Designing a minibinder against phosphopantetheine adenylyltransferase

The target is phosphopantetheine adenylyltransferase from Chromohalobacter salexigens: MNIVVYPGTFDPVTNGHYDLIERASRMFDKVVVAVAASPRKQPTLSLETRVALIEEVTADLDNVTVTGFSCLLTQLLAQQNARIILRGLRAVSDFEYELQLANMNRAQAPDVESLFLTPEVENSYISSTIVREIARLGGDVSKLVHPCVVDALSRHFAQDPSSPKTQ

The starting design is a 70-residue minibinder: MVELVLTMFRQVLEADPNDEEAIRLAKEYIDFIKKYGENPGKKLQKELDELKQKIFKLWQDWYFDYVDNQ

Co-folded model of the target and the binder:
Amino acid sequence: MNIVVYPGTFDPVTNGHYDLIERASRMFDKVVVAVAASPRKQPTLSLETRVALIEEVTADLDNVTVTGFSCLLTQLLAQQNARIILRGLRAVSDFEYELQLANMNRAQAPDVESLFLTPEVENSYISSTIVREIARLGGDVSKLVHPCVVDALSRHFAQDPSSPKTQ
Amino acid sequence: MVELVLTMFRQVLEADPNDEEAIRLAKEYIDFIKKYGENPGKKLQKELDELKQKIFKLWQDWYFDYVDNQ
Repeated sequence: MNIVVYPGTFDPVTNGHYDLIERASRMFDKVVVAVAASPRKQPTLSLETRVALIEEVTADLDNVTVTGFSCLLTQLLAQQNARIILRGLRAVSDFEYELQLANMNRAQAPDVESLFLTPEVENSYISSTIVREIARLGGDVSKLVHPCVVDALSRHFAQDPSSPKTQ
Repeated sequence: MVELVLTMFRQVLEADPNDEEAIRLAKEYIDFIKKYGENPGKKLQKELDELKQKIFKLWQDWYFDYVDNQ
């Protein structure tokens, strides 16, 4: 059984993330999307919300599961009976950090391998940071994320006691 | 191994030079390596492994907070 773990913050999940998840679902028997808890920096969306959104976004994929984690990745892989980490590579600037992550994981667990997928060209510029920034400013992110993510971001940034929509 | 760990501290501290946990762990790691080396014998290897796990966790948290959260 070929199991791959796709770890990330997913704050929020984007069409770029979905592209990689969907492609991995065709290459592996099971895909575990692993959502990092962020204890040092508070994400825009809670861990529970990020997990629930990915579950909804990937509901059409029969072999995808979603879980939060706060342990070392190698410990999560052991819990999932997995030996393969999937990451996306969008730019040369990402490569240094992805290599460092891969090296750290191999140093802890020599049987662990890291695999990389490049995004579809049309998705290569989508980032969670850009999505959050546009949404915070009241902009339209519907071409960048799933409708349920649009709704979640809209609700999050509309939380202002003086806002007519909160009443 | 030492090079890997020192690179991790450099990356974390370049992003936040006042990260007190990173500064403390870096000092502890460097002092350990200076005194005992990378292969310190059975008793001290457990201590070194526990220290490395803390460092890897520090770096992994930084990675997901600052690198992946792009």

All structures and binding effects described here are computational predictions, with no experimental measurements behind them.

Round 1 applies D19F/Q60P to the starting design and gives a far poorer predicted binder. Originally, binder Asp19 forms a salt bridge from its loop to target Arg40. Binder Gln60, in helix 3, hydrogen-bonds to the target backbone at Cys71 and Leu73 and rests against Leu72, Leu73 and Met104. The variant cannot be placed reliably on the target. Proline probably distorts the helix and cannot replace those bonds, though the two changes are not separated here.

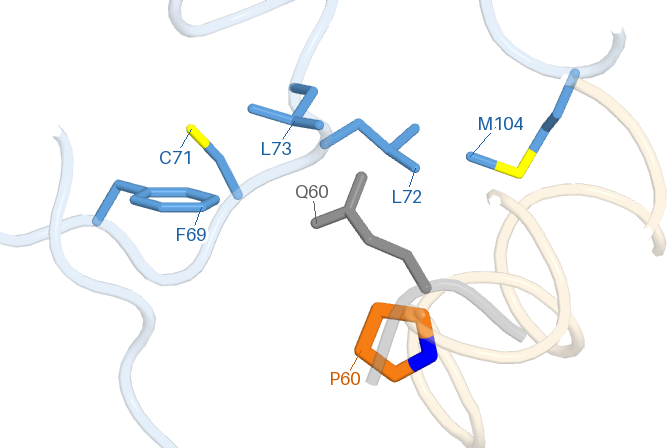
Q60P, laid onto the earlier design's pose, with the old side chain gray, the new one orange and target Cys71, Leu72, Leu73 and Met104 blue. Only one of the repeated predictions is pictured each time, with dashes for its possible hydrogen bonds; the text follows the consensus of the predictions, so the two can differ.

In round 2, Q60R alone also makes a far poorer predicted binder than the start. Arginine bonds to the target backbone at Ser70 and Cys71 but gives up the Leu73 bond and glutamine's packing. Binder Lys57 also loses its hold on target Ser70 through Leu72. This spot appears to suit a neutral amide better than a long, charged side chain.

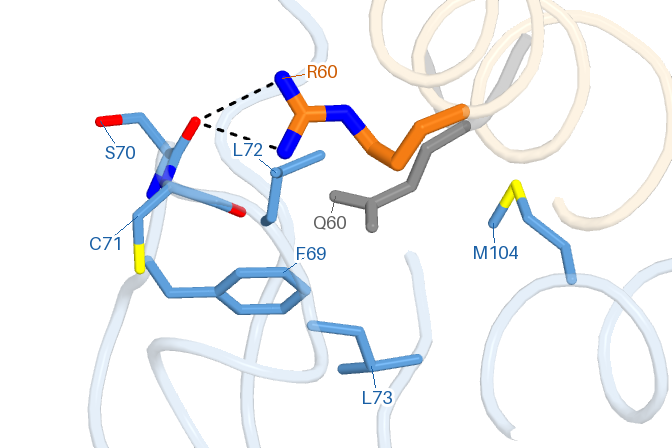
Q60R beside target Ser70, Cys71, Leu72, Leu73 and Met104.

Round 3 tries Y63N, and the result is a poorer predicted binder. The tyrosine, in helix 3, lies against target Arg87, Tyr97, Glu98 and Leu101 and hydrogen-bonds to Arg87 and Glu98. Asparagine only grazes Tyr97 and Leu101, so it probably leaves the ring's space unfilled.

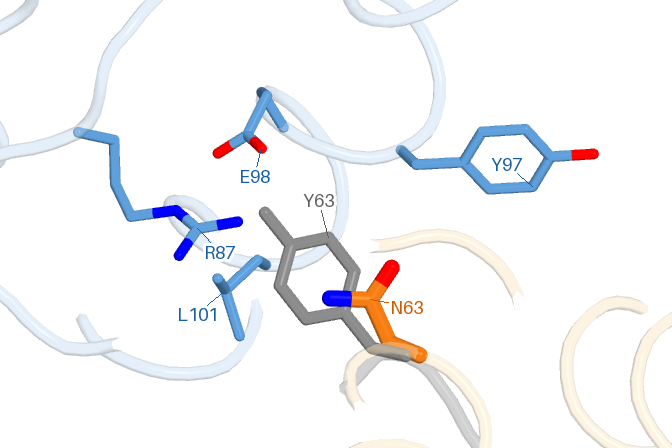
Y63N among target Arg87, Tyr97, Glu98 and Leu101.

L4H, in round 4, leaves predicted binding about the same. Binder Leu4, in helix 1, touches target Asn103 and bonds through its backbone to target Gln100. Histidine makes no lasting contact, but binder Gln11 gains a bond to Gln100, which may compensate. The change is not kept.

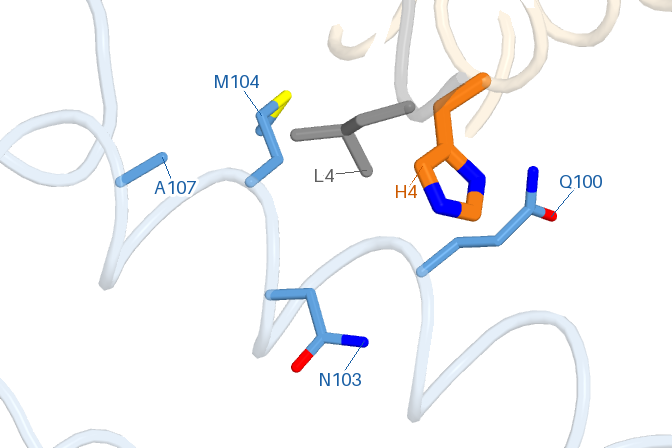
L4H near target Gln100, Asn103, Met104 and Ala107.

Round 5, R10Q, yields neither a better nor a poorer predicted binder. The helix 1 arginine only brushes target Glu96, and glutamine finds no steady partner, suggesting that the position contributes little.

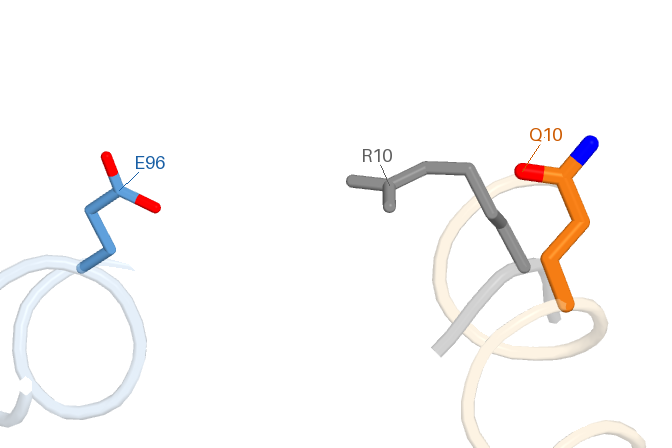
R10Q near target Glu96.

With D65A in round 6, predicted binding is again essentially unchanged. Binder Asp65, in helix 3, hydrogen-bonds to target Ser38 and the backbone of Lys41, whereas alanine hardly reaches that loop. These bonds seem dispensable, perhaps because water can satisfy the same groups.

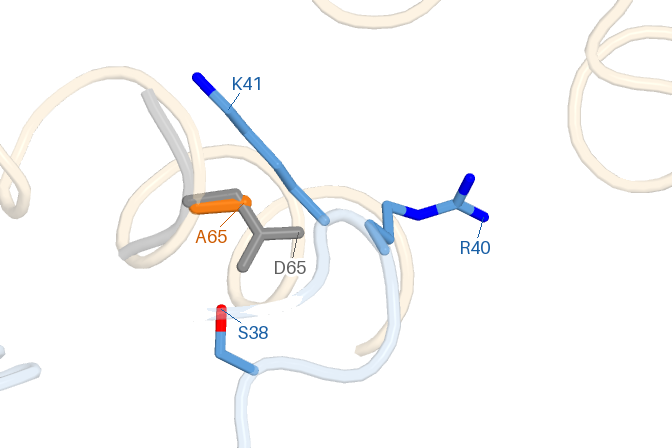
D65A beside target Ser38, Arg40 and Lys41.

Round 7 combines D19S/L58K and produces a poorer predicted binder. Serine loses the salt bridge to target Arg40, while lysine, replacing a helix 3 leucine that scarcely meets Arg40, puts a positive charge close to it. Repulsion is a plausible cause, although neither change is tested alone.

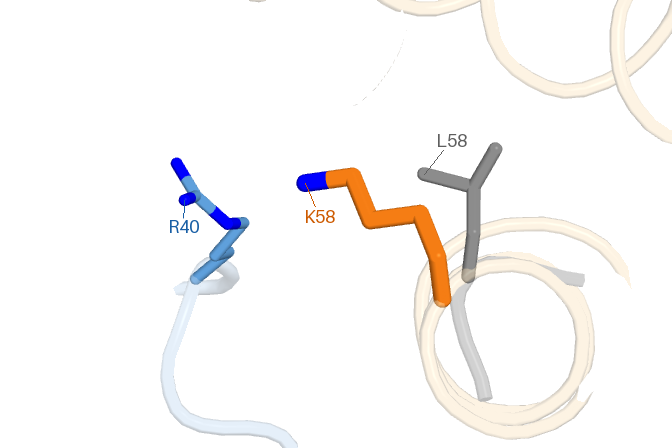
L58K next to target Arg40.

F64L makes a poorer predicted binder in round 8. Binder Phe64 reaches from helix 3 into a pocket lined by target Pro7, Gly8, Ala36, Phe69 and Leu73. Leucine retains only Gly8 and Ala36, suggesting that the pocket needs size as well as hydrophobicity. The start is still the best design so far.

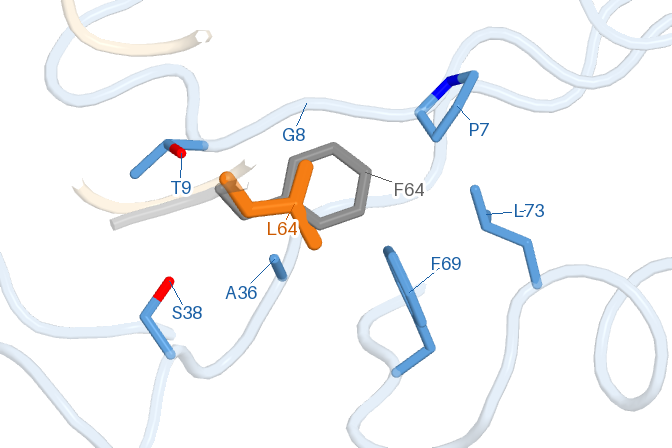
F64L among target Pro7, Gly8, Ala36, Phe69 and Leu73.

Round 9 introduces M8A/Y63F, which is a better predicted binder and becomes the best design so far. Binder Phe63 keeps tyrosine's packing against target Arg87, Tyr97, Glu98 and Leu101 without its hydrogen bonds, so the ring seems to matter more than the hydroxyl. In helix 1, binder Ala8 still touches target Met104, as methionine did, and binder Thr7 now meets target Gln100. The gain cannot be assigned to either change, and both are carried forward.

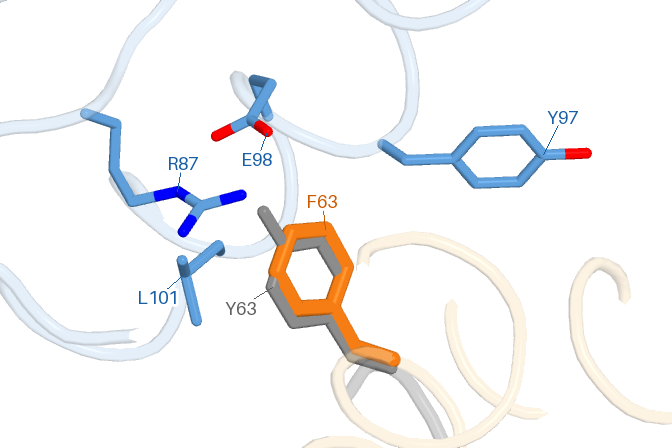
Y63F among target Arg87, Tyr97, Glu98 and Leu101.

Round 10 adds L4F/F56H and gives a poorer predicted binder than the M8A/Y63F design. Binder Phe4 keeps contact with target Met104 but loses Asn103 and the backbone bond to Gln100. In helix 3, binder His56 retains phenylalanine's contacts with target Met104 and Gln108 and adds Leu72. Binder Thr7 and Ala8 lose their packing, so the cost may come from a looser helix 1, a more polar ring at position 56, or both.

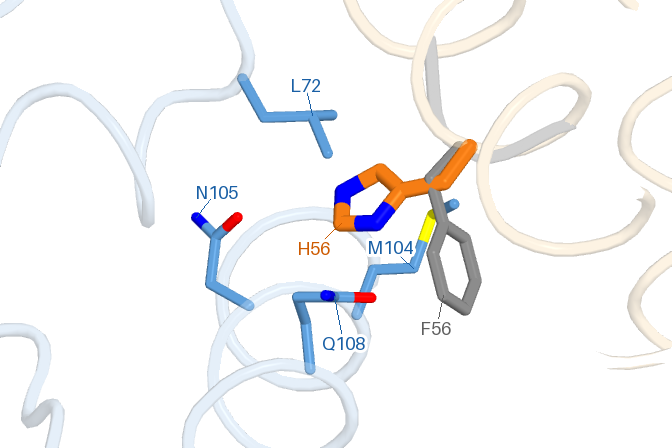
F56H beside target Leu72, Met104, Asn105 and Gln108.

In round 11, D19Q is about as good a predicted binder as the best design so far and is not kept. The salt bridge to target Arg40 dwindles to a glancing contact. That bridge therefore seems optional, which points toward binder Lys58 as the likelier problem in round 7.

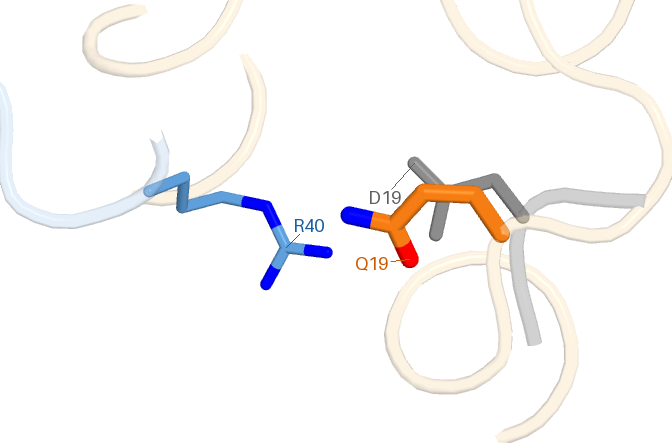
D19Q near target Arg40.

A far poorer predicted binder comes from F64V/N69E in round 12. Of the pocket's target residues, valine packs only against Gly8, losing Pro7, Ala36 and Phe69. At the end of helix 3, binder Glu69 forms a salt bridge with target Arg132, where asparagine made hydrogen bonds. Given round 8, the underfilled pocket is the more likely cause.

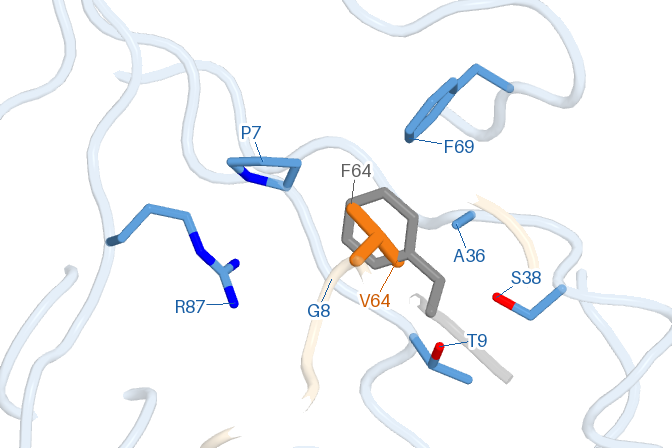
F64V among target Pro7, Gly8, Ala36, Phe69 and Arg87.

Round 13 tests N69D/Q70N, with little effect on predicted binding. Binder Asp69 trades asparagine's contacts with target Thr9 and Arg132 for a salt bridge to Arg90 and hydrogen bonds along Ser127 to Thr129. Binder Asn70 bonds to target His17 and Gly88, where the terminal glutamine made only faint contacts. The tail seems to tolerate different polar arrangements, and the pair is not kept.

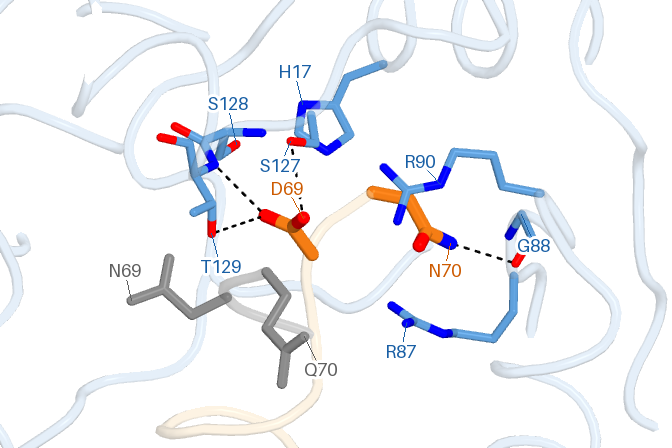
N69D/Q70N with target His17, Gly88, Arg90, Ser127, Ser128 and Thr129.

Q11E/L58I, in round 14, is a poorer predicted binder. In helix 1, binder Glu11 stays against target Tyr97 and hydrogen-bonds to Gln100 where glutamine packed against it, while binder Leu4 and Thr7 lose their contacts with Gln100. Binder Ile58, like leucine, hardly reaches target Arg40. The disturbance of helix 1 may be responsible, but the contacts do not settle it.

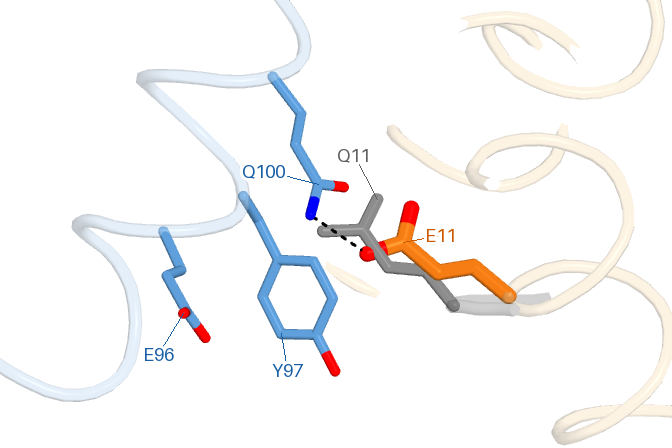
Q11E beside target Glu96, Tyr97 and Gln100.

Round 15 makes the single change F64S, giving a far poorer predicted binder. Serine only skims target Thr9, Ala36 and Ser38, losing the ring's packing and the backbone bond to Thr9. A small polar group presumably leaves this largely nonpolar pocket vacant.

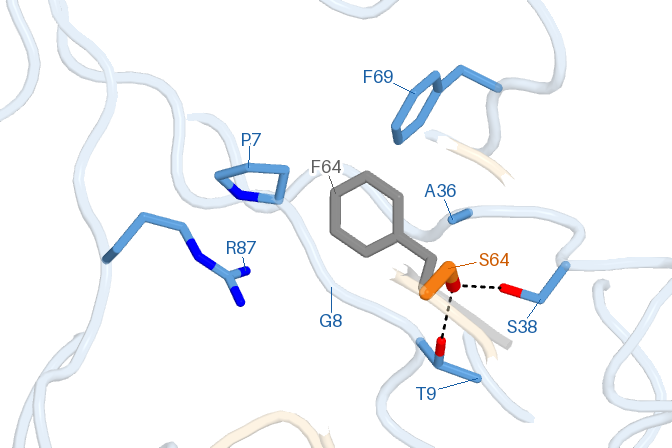
F64S among target Pro7, Gly8, Thr9, Ala36, Ser38 and Phe69.

In round 16, D19R/F63L results in a poorer predicted binder. Binder Arg19 sets a positive charge against target Arg40 in place of the salt bridge. Binder Leu63 keeps target Leu101 but loses Arg87, Tyr97 and Glu98. Both repulsion and the missing ring would fit earlier rounds, and their shares are unknown.

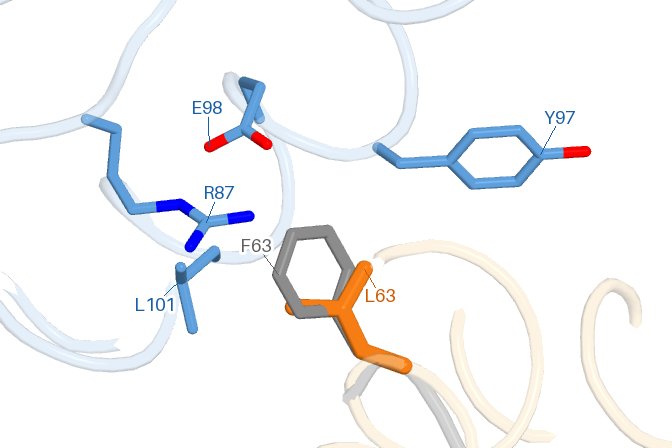
F63L among target Arg87, Tyr97, Glu98 and Leu101.

Round 17 brings F64R, a far poorer predicted binder. Arginine touches target Ala36 and bonds to the backbone of Ala37, but loses Pro7, Gly8 and Phe69, and binder helix 1 sheds contacts too. Length apparently cannot substitute for a flat, uncharged ring here.

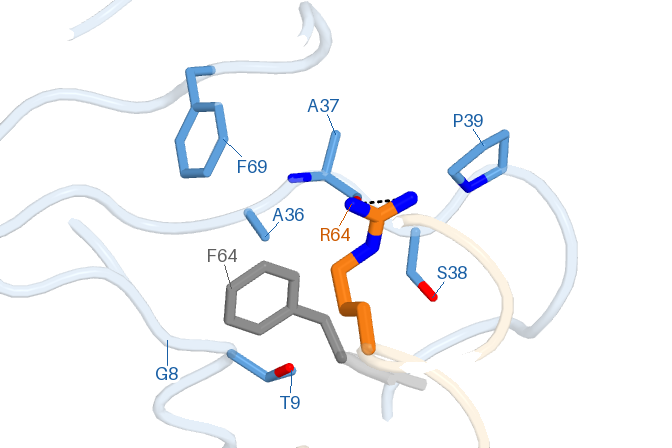
F64R beside target Gly8, Ala36, Ala37 and Phe69.

With L58F in round 18, the design is a better predicted binder, and the change is kept. Leucine makes only marginal contact with target Arg40, whereas phenylalanine lies against it. An aromatic face can pair favorably with arginine's flat, positive group, which may explain why the variants with lysine or isoleucine here show no such gain.

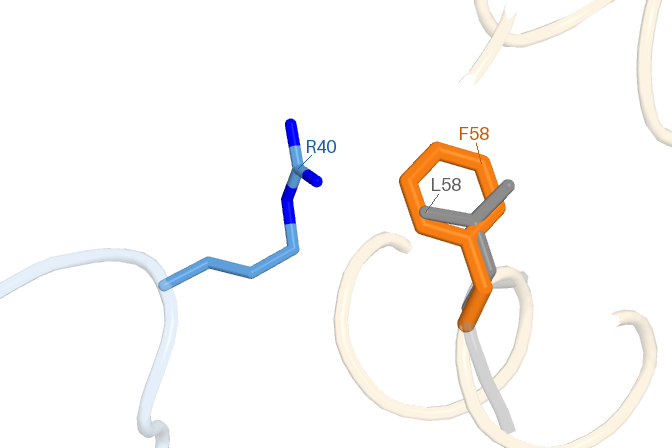
L58F next to target Arg40.

The best design overall carries M8A/L58F/Y63F and is a better predicted binder than the start, with a confidently modelled interface: MVELVLTAFRQVLEADPNDEEAIRLAKEYIDFIKKYGENPGKKLQKELDELKQKIFKFWQDWFFDYVDNQ

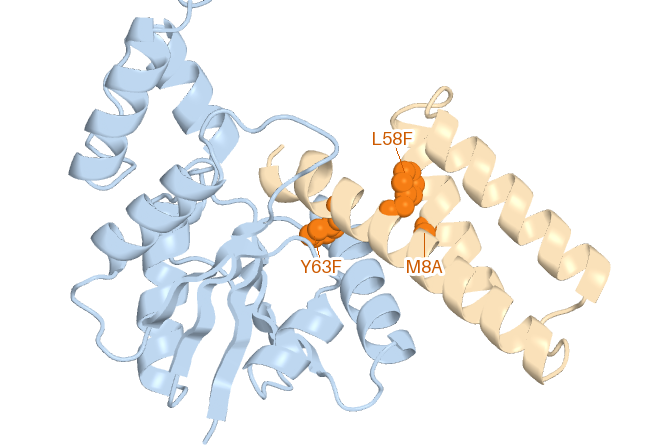
The final complex, with the target pale blue, the binder pale orange and the M8A/L58F/Y63F side chains as orange spheres.

Against this target, the predictions favor an interface carried by binder helix 3. Position 64 does best with phenylalanine in the pocket of target Pro7, Gly8, Ala36 and Phe69: leucine is poorer, and valine, serine and arginine appear only in far poorer predicted binders. Position 60 favors glutamine, bonded to the target backbone at Cys71 and Leu73. Position 63 favors an aromatic ring against target Tyr97 and Leu101, with no need for a hydroxyl, and position 58 favors phenylalanine against target Arg40. Less directly, the results support keeping binder Phe56 and holding helix 1, with a small residue at position 8, close to target Gln100 and Met104.

Binder positions 10, 19, 65, 69 and 70 tolerate some substitution, even when polar contacts are lost or exchanged. The predictions argue against shrinking the rings at 63 and 64, putting proline or arginine at 60, and bringing positive charge close to target Arg40.